# A nanobody against Bacillus dihydrofolate reductase

The starting design was a nanobody that met its target, a Bacillus dihydrofolate reductase, with all three complementarity-determining regions (CDRs) and part of its framework. Residues are numbered sequentially along each chain, not by an antibody scheme.

Target sequence: MINIIACVDLDFGIARDGDIPWHLPDDLRYFREKTEGSFVVMGSTTYKSLRKPLPNRTNIVLSRENNFNDEGVFTYSSIEPILILAKSVDVWIIGGEDIYSLFLPHAQRIYLTNILETFDYDKFFPAGNYLNEKFRIKSVTLGVIDDKNKHEHIFFGFERINDRGCRHVSI

Starting nanobody: QVQLQESGGGLVEAGGSLRLSCLGSGLTFDTYSMGWFRQAPGKEREFVASISRSGSSTNYADSVKGRFTISRDNAKNTVYLQMSSLKPEDTAVYYCAGLDFDGDEVWGQGTQVTVSS

In silico complex, binder last:
């Protein structure tokens, strides 16, 4: 199953991408809890920003130029192998912007951490009205606010609205 | 695995300057974004400043913008807080903290800064 996970501001600016100073620890814990032990898929820019592979996960980098030789890291030049893999296991799309756009049509679940502020981000999650038209809210969880987690945030879980057409066809 | 030790605290007069240092020991200091936090007596701990893993981006609390500068030297496993134009309300214990991309936190024991009027 294709799962998308992202942290966004009020304008759907991507908050967890790149070399950022002190992202919300509450969101990073949520991210780890969702993705640990699974397959994670990212672009080359996102992979380089990590400085190391994510531990306890199988790291897949989608890159046309195919340059990553780190142990436990796999590189593909297209989404096809990842879509085939996702028939058998959960796969987590972790960004960035172009990778979210590639997998959005294939996602069954979307997990958004929405920070209730606007920041000056230059990359955006490709949502628009798509979430309201193609997905239903499955879960809503309030984020922790403290000295380390200064920004108000909400964890949204979305599930795609599409299975009724497929179930109509009997075998 | 990473341990943090603050130094450079002390007593300083209002309007003065002080430089705090935070030395990281252990592996891979450059996988941590770093922050400074402070706690005054009887108050909750509050955010002061943060710096990205490479040092390319910084954030500051509004109360310290223009007066404090965070920097890092990854070759020396060290983060700095340059404090200028110090005020009595800057009196606190200052904590260095690290946060990796996987959400693991490390904290120093703190260093006292006292600003006399």
């Amino acid at each position: 199953m294709i799962n998308i996970i992202a942290c966004v501001d009020l304008d759907f600016g991507i908050a967890r991408d790149g070399d950022i100073p002190w992202h919300l620890p509450d969101d990073l814990r949520y991210f780890r809890e969702k993705t640990e032990g699974s397959f994670v898929v990212m672009g080359s820019t996102t992979y380089k920003s990590l400085r190391k592979p994510l531990p306890n996960r199988t790291n897949i980098v989608l890159s046309r130029e195919n340059n990553f030789n780190d142990e436990g890291v796999f590189t593909y030049s297209s989404i096809e192998p990842i879509l085939i893999l996702a028939k058998s296991v959960d796969v987590w799309i972790i960004g960035g912007e172009d990778i979210y756009s590639l997998f959005l049509p294939h996602a069954q679940r979307i997990y958004l951490t929405n920070i209730l502020e606007t920041f000056d981000y230059d990359k955006f999650f490709p949502a628009g009205n798509y979430l309201n038209e193609k997905f239903r809210i499955k879960s809503v969880t309030l984020g922790v606010i403290d000295d380390k987690n200064k920004h108000e945030h909400i964890f949204f879980g979305f599930e795609r609205i599409n299975d009724r057409g497929c179930r109509h066809v009997s075998i | 695995q990473v341990q943090l030790q603050e130094s450079g605290g002390g007593l300083v007069e209002a309007g003065g300057s002080l430089r705090l240092s935070c030395l990281g020991s252990g592996l891979t200091f450059d996988t941590y974004s770093m922050g400074w936090f402070r706690q005054a007596p009887g108050k909750e701990r509050e955010f002061v400043a943060s710096i990205s893993r490479s040092g390319s981006s910084t954030n500051y609390a509004d109360s310290v913008k223009g007066r404090f500068t965070i920097s890092r030297d990854n070759a020396k496993n060290t983060v700095y807080l340059q404090m200028s134009s110090l005020k009595p309300e800057d009196t606190a214990v200052y904590y260095c903290a690290g946060l990796d991309f996987d959400g693991d936190e490390v904290w120093g024991q703190g260093t006292q800064v006292t600003v006399s009027s």

CDR2 lay along the target loop from G18 to P21, making several hydrogen bonds to D19. CDR3 set hydrophobic side chains against the target's W22, L28, L50 and L54, and acidic ones against its R32, R57 and K148. Framework residues met the target's W22, D147, K148 and K150.

All structures and all judgments of binding here came from computation, not experiment. Each design was made from, and compared with, the best one so far, called the parent.

## The center of the interface and its flanks

The first design carried F101V in CDR3, where the phenylalanine had rested against the target's R16, L50 and L54. In this variant, the binder's predicted hold on the target was far weaker. Valine kept both leucine contacts but lost R16, and the binder's S33 lost its hydrogen bond to the target's W22 backbone. The small, branched side chain probably could not fill the space occupied by the ring.

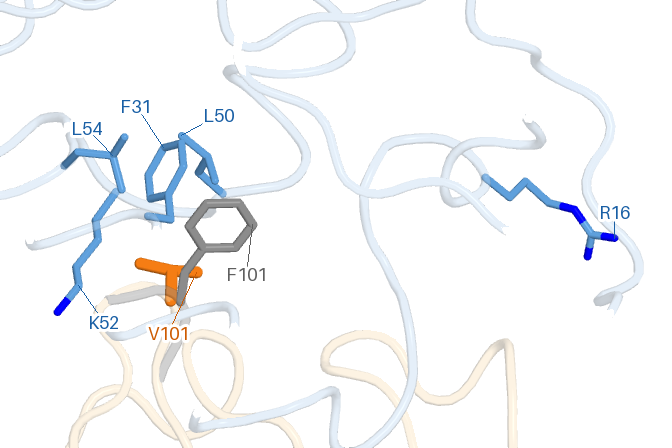
F101V beside the target's R16, F31, L50, K52 and L54, with the old side chain in gray, the new one in orange and target residues in blue. Dashes in these pictures mark polar contacts in a single prediction; only those that persist from model to model count as bonds in the text.

The mutation G98T added a side chain to a CDR3 glycine that only grazed the target's W22. Predicted affinity after G98T was greatly reduced. No reliable binding arrangement emerged, so there were no new contacts to interpret. Threonine may have crowded the site, or the loop may have needed a backbone shape that glycine adopts more easily.

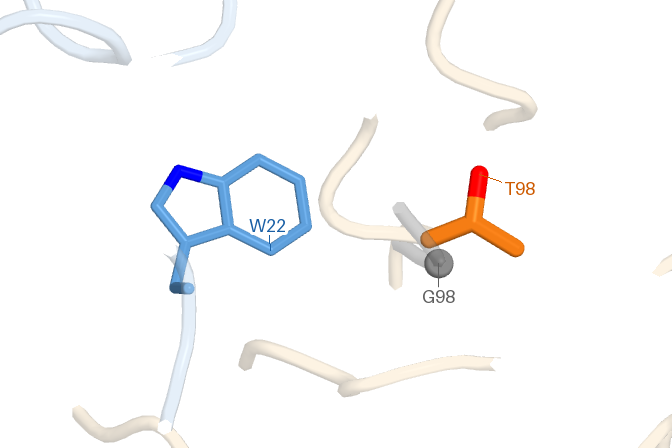
G98T near the target's W22, with the variant laid onto the earlier design's pose.

In CDR1, S33L replaced a serine that hydrogen-bonded to the backbone of the target's W22. Binding was expected to fall far below that of the parent, and the complex could not be modelled with confidence. Leucine is bulkier than serine and has no hydroxyl, so it plausibly suited this polar contact poorly.

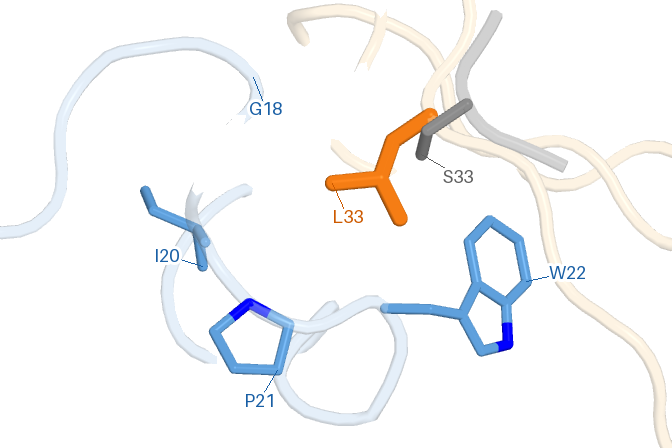
S33L with the target's G18, I20, P21 and W22.

The CDR3 mutation L99R changed a leucine nestled against the target's W22, P25 and L28. If tested, it should come out far behind the parent. Its placement on the target was uncertain. A likely cause was the cost of putting a long, charged side chain into a nonpolar patch.

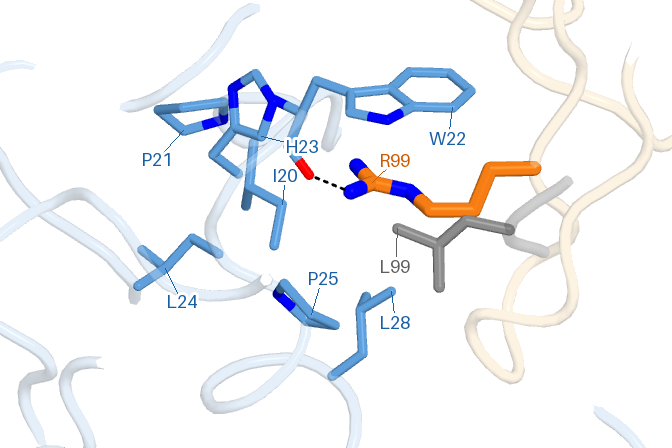
L99R with the target's I20 through P25 and L28.

The next design combined S52R and D102P. In CDR2, S52 had hydrogen-bonded to the target's D19 and touched I20 and P21. In CDR3, D102 had formed salt bridges with the target's R32 and R57, made a backbone hydrogen bond to R32 and touched P55. The variant's predicted hold was much weaker, with no dependable model of the complex. Arginine might have been too large, and proline lacks both a charge and a backbone NH, but this design could not separate the two effects.

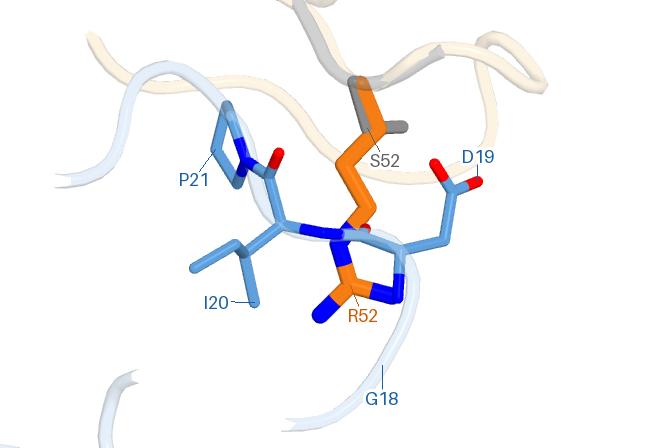
S52R with the target's G18, D19, I20 and P21, the variant laid onto the earlier design's pose.

## CDR2 and the hydrophobic contact of CDR3

The mutation S54K altered a CDR2 serine that hydrogen-bonded to the target's D19 through both backbone and side chain. Predicted affinity improved, and this design became the parent. Lysine kept the backbone bond, lay along the target's G18 and D19, and reached the backbone of D17 with a new hydrogen bond. Its length probably let it cover more of this loop.

The interface also shifted elsewhere, so the gain may not have been purely local. The binder's S33 switched its hydrogen bond from the target's W22 to H23, and its S50 and T31 gained contacts with the target's H23 and R51, respectively. Framework packing against the target's W22 and D147 diminished.

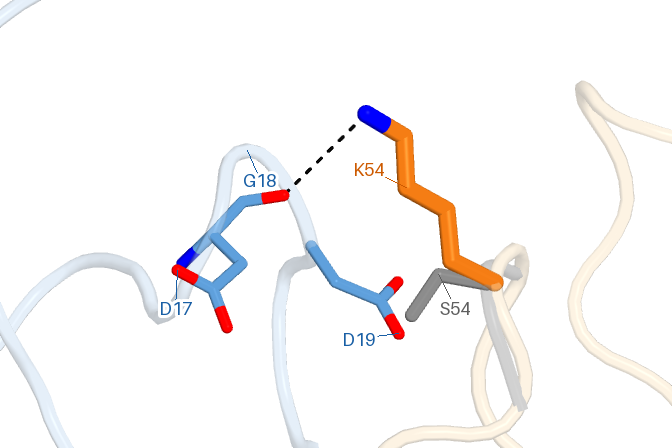
S54K with the target's D17, G18 and D19, the old binder laid onto the new pose.

S52G and F101V were then made together. In the new parent, S52 hydrogen-bonded to the target's D19, while F101 touched the target's L50, K52 and L54. Binding was expected to decrease sharply. Glycine made only glancing contact with the target's D19 and I20, valine retained only L50, and the binder's S56, S57 and N59 each lost a contact. Valine had already fared badly alone, so the cost of glycine remained unknown.

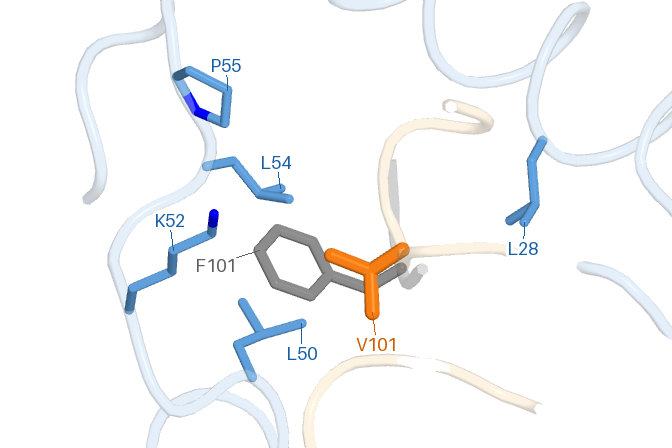
F101V with the target's L28, L50, K52, L54 and P55.

The CDR2 mutation S57F replaced a serine that touched the target's P21 and hydrogen-bonded to its backbone. In a test, this design should come out ahead of the parent, and it was carried forward with K54 in place. The ring gave up the hydrogen bond but spread across the target's R16, D19, P21 and F119. Proline, phenylalanine and the hydrocarbon stretch of arginine all make good partners for an aromatic ring, and this broader packing probably outweighed the lost bond.

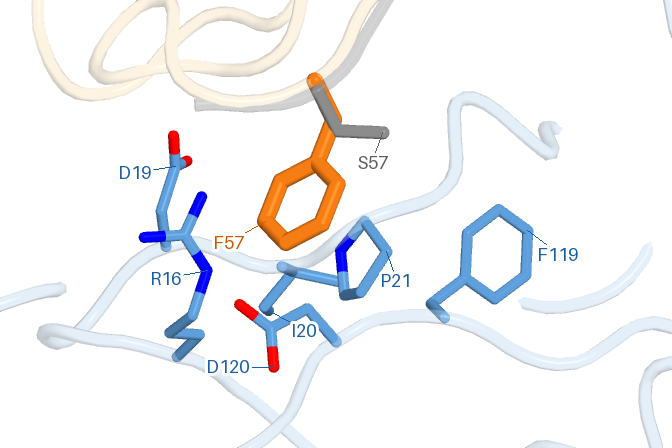
S57F with the target's R16, D19, I20, P21, F119 and D120.

Another design paired D30E with F101L. In CDR1, D30 formed a salt bridge with the target's R51, and F101 now lay against the target's S49 and L50. The variant's modelled hold was far weaker. Glutamate preserved the salt bridge, whereas leucine touched only L50. This fitted a preference for a large ring at binder position 101, although D30E could also have contributed.

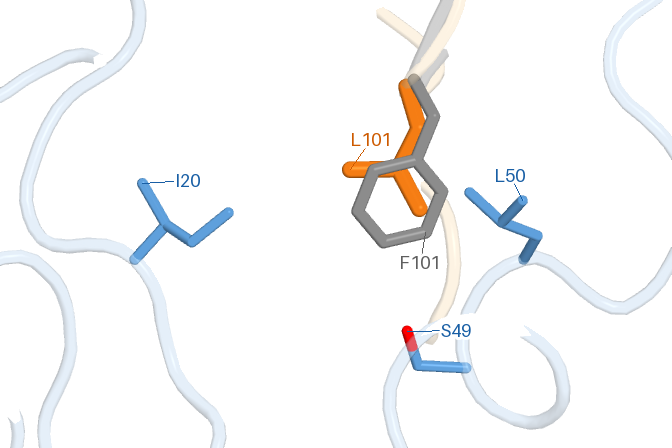
F101L with the target's I20, S49 and L50.

## CDR2 along the D19 loop

The mutations S56N and F57L changed two neighbors. S56 had hydrogen-bonded to the target's D19 through backbone and side chain, and F57 had covered the target's R16, D19, P21 and F119. Predicted affinity was greatly reduced. Asparagine made backbone hydrogen bonds to the target's R16 and D19 but lacked serine's side-chain bond. Leucine touched the target's R16, P21 and Y121, losing D19 and F119. Either the missing hydroxyl or the missing ring could have been responsible.

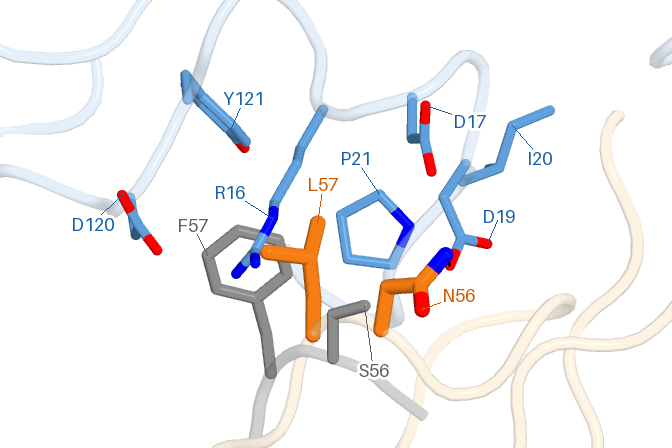
F57L and S56N with the target's R16, D17, D19, I20, P21, D120 and Y121.

S50T and K54L came next. The binder's S50 rested on the target's H23, while K54 lay along the target's G18 and D19 and hydrogen-bonded to the D17 and D19 backbone or side-chain groups. Binding was expected to increase, and this design became the parent, retaining F57. Threonine stayed on H23. Leucine kept the packing and backbone hydrogen bond to D19 but lost the other contacts. The contacts did not explain the gain, and neither mutation could be credited alone. A positive charge at position 54 appeared unnecessary, despite the acidic target residues nearby.

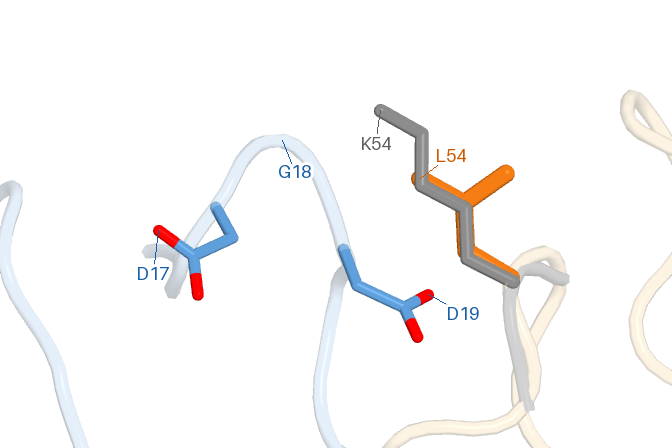
K54L with the target's D17, G18 and D19.

L54S restored the starting residue in place of the leucine that touched the target's D19 and bonded to it through the backbone. If tested, this design should fall far behind the parent. Serine kept those contacts and added a side-chain hydrogen bond, but the binder's G55 and S56 lost their hydrogen bonds to D19. Together with the lysine result, this suggested that a longer side chain at position 54 helped seat the whole CDR2 turn. One added bond need not compensate for disturbing its neighbors.

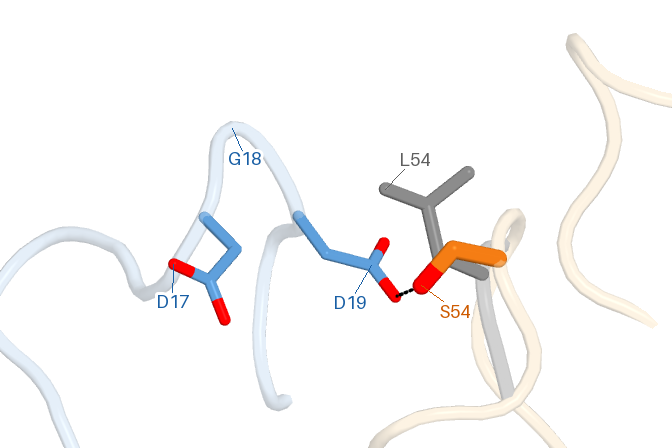
L54S with the target's D17, G18 and D19.

The pair T50N and S52K replaced the threonine on the target's H23 and the serine bonded to the target's D19. The binder's predicted hold was much weaker, and no trustworthy binding geometry was found. As with arginine earlier, a long side chain at position 52 may not have fitted, even with an aspartate nearby. Both substitutions, however, had been made alongside another mutation.

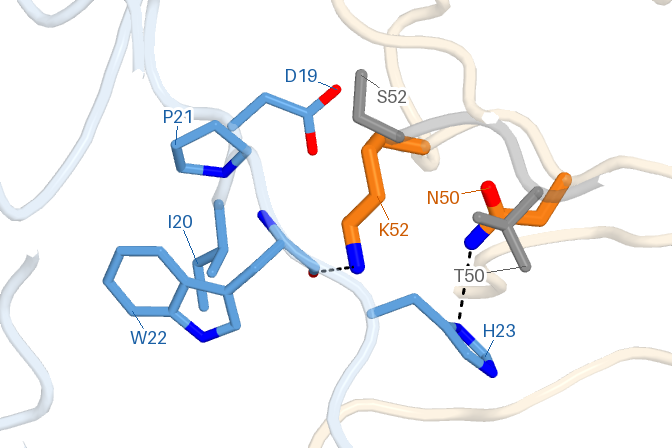
S52K and T50N with the target's D19, I20, P21, W22 and H23.

R53H was combined with F57E. The binder's R53 made a backbone hydrogen bond to the target's D19, and F57 still covered the target's R16, D19, P21 and F119. Computed affinity dropped steeply. Histidine kept the backbone bond, while glutamate formed a salt bridge with R16 and touched P21 and F119. An exposed salt bridge may have been a poor exchange for aromatic packing, though a cost from R53H could not be excluded.

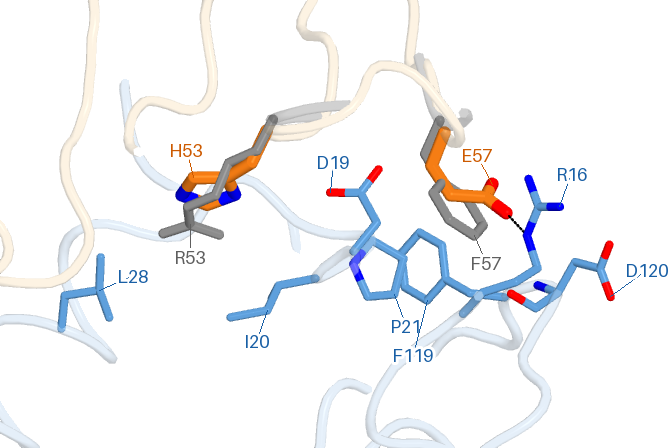
F57E and R53H with the target's R16, D19, I20, P21, L28, F119 and D120.

## The aspartates of CDR3

D102P, now made alone, removed the aspartate that formed salt bridges with the target's R32 and R57 and touched P55. Binding was expected to decrease greatly. Proline contacted the target's P25 instead, and both salt bridges disappeared. In CDR1, D30 lost its salt bridge to the target's R51, and S33 lost hold of the target's H23. The missing charge and proline's restricted backbone probably both disturbed the fit.

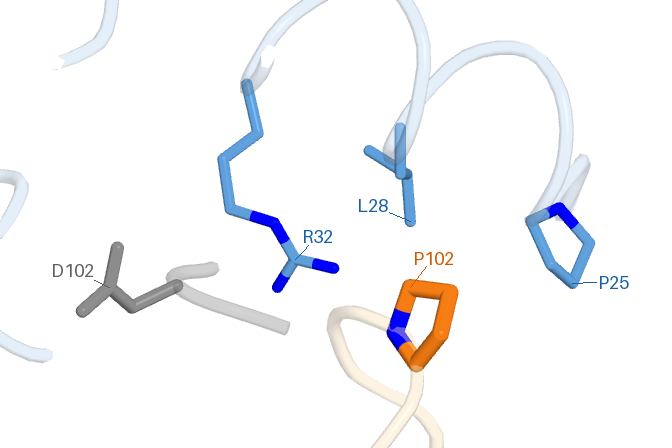
D102P with the target's P25, L28 and R32, the old binder laid onto the new pose.

D100Y replaced an aspartate that only brushed the target's L28. If tested, it should come out behind the parent, though by less than the other setbacks. Tyrosine lay against the target's K52, and the binder's L99 gained a contact with the target's L24. These added contacts did not explain the decline. The aspartate may have helped shape CDR3 or complemented the nearby positive charge.

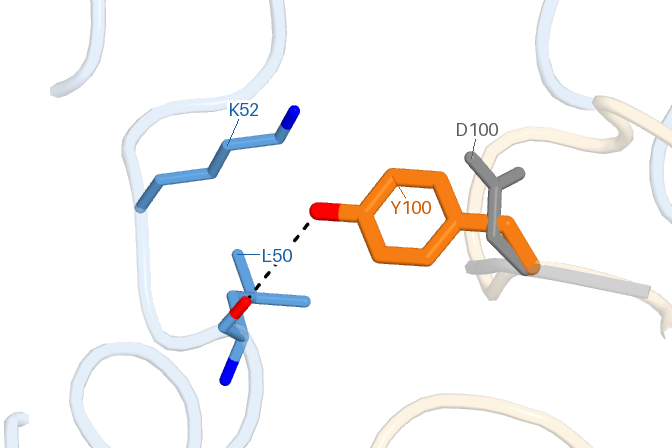
D100Y with the target's L50 and K52.

## What the target wants from a binder

The best design differed from the start by S50T, S54L and S57F, all in CDR2. It was predicted to bind far better, and its interface was modelled with confidence.

Final nanobody: QVQLQESGGGLVEAGGSLRLSCLGSGLTFDTYSMGWFRQAPGKEREFVATISRLGSFTNYADSVKGRFTISRDNAKNTVYLQMSSLKPEDTAVYYCAGLDFDGDEVWGQGTQVTVSS

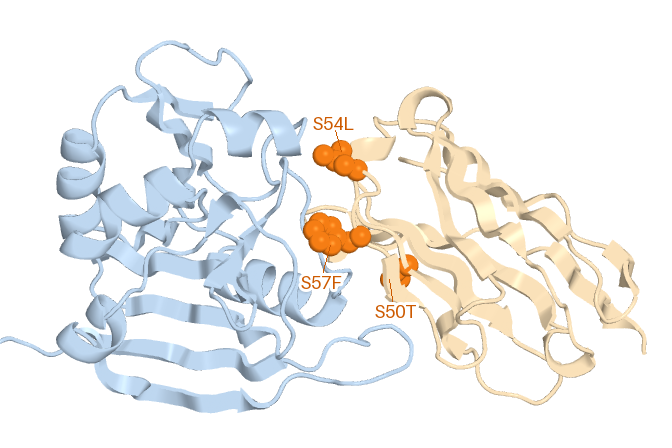
The whole final complex, with the target in pale blue, the binder in pale orange and the side chains that differ from the start as orange spheres.

The predictions favored a CDR2 turn wrapped around the target's D19, with backbone hydrogen bonds from binder positions 53 to 56 and serine hydroxyls at 52 and 56. They favored leucine or lysine over serine at 54, and an aromatic ring at 57 against the target's R16, P21 and F119. Small polar residues at binder positions 33 and 50 met the target's H23.

In CDR3, the predictions favored glycine at 98, leucine at 99 against the target's P25 and L28, phenylalanine at 101 against the target's L50, and aspartates at 100 and 102, the latter pairing with the target's R32 and R57. The binder's D30, D104 and E105 added salt bridges to the target's R51, R32 and K148, respectively, though their individual worth was not established.

The changes to avoid, on these predictions, were added bulk at binder positions 33, 98 and 100, arginine at 99, a smaller side chain at 101 and proline at 102. Long basic residues at 52 and loss of the ring at 57 also looked unfavorable, but that evidence came from paired mutations.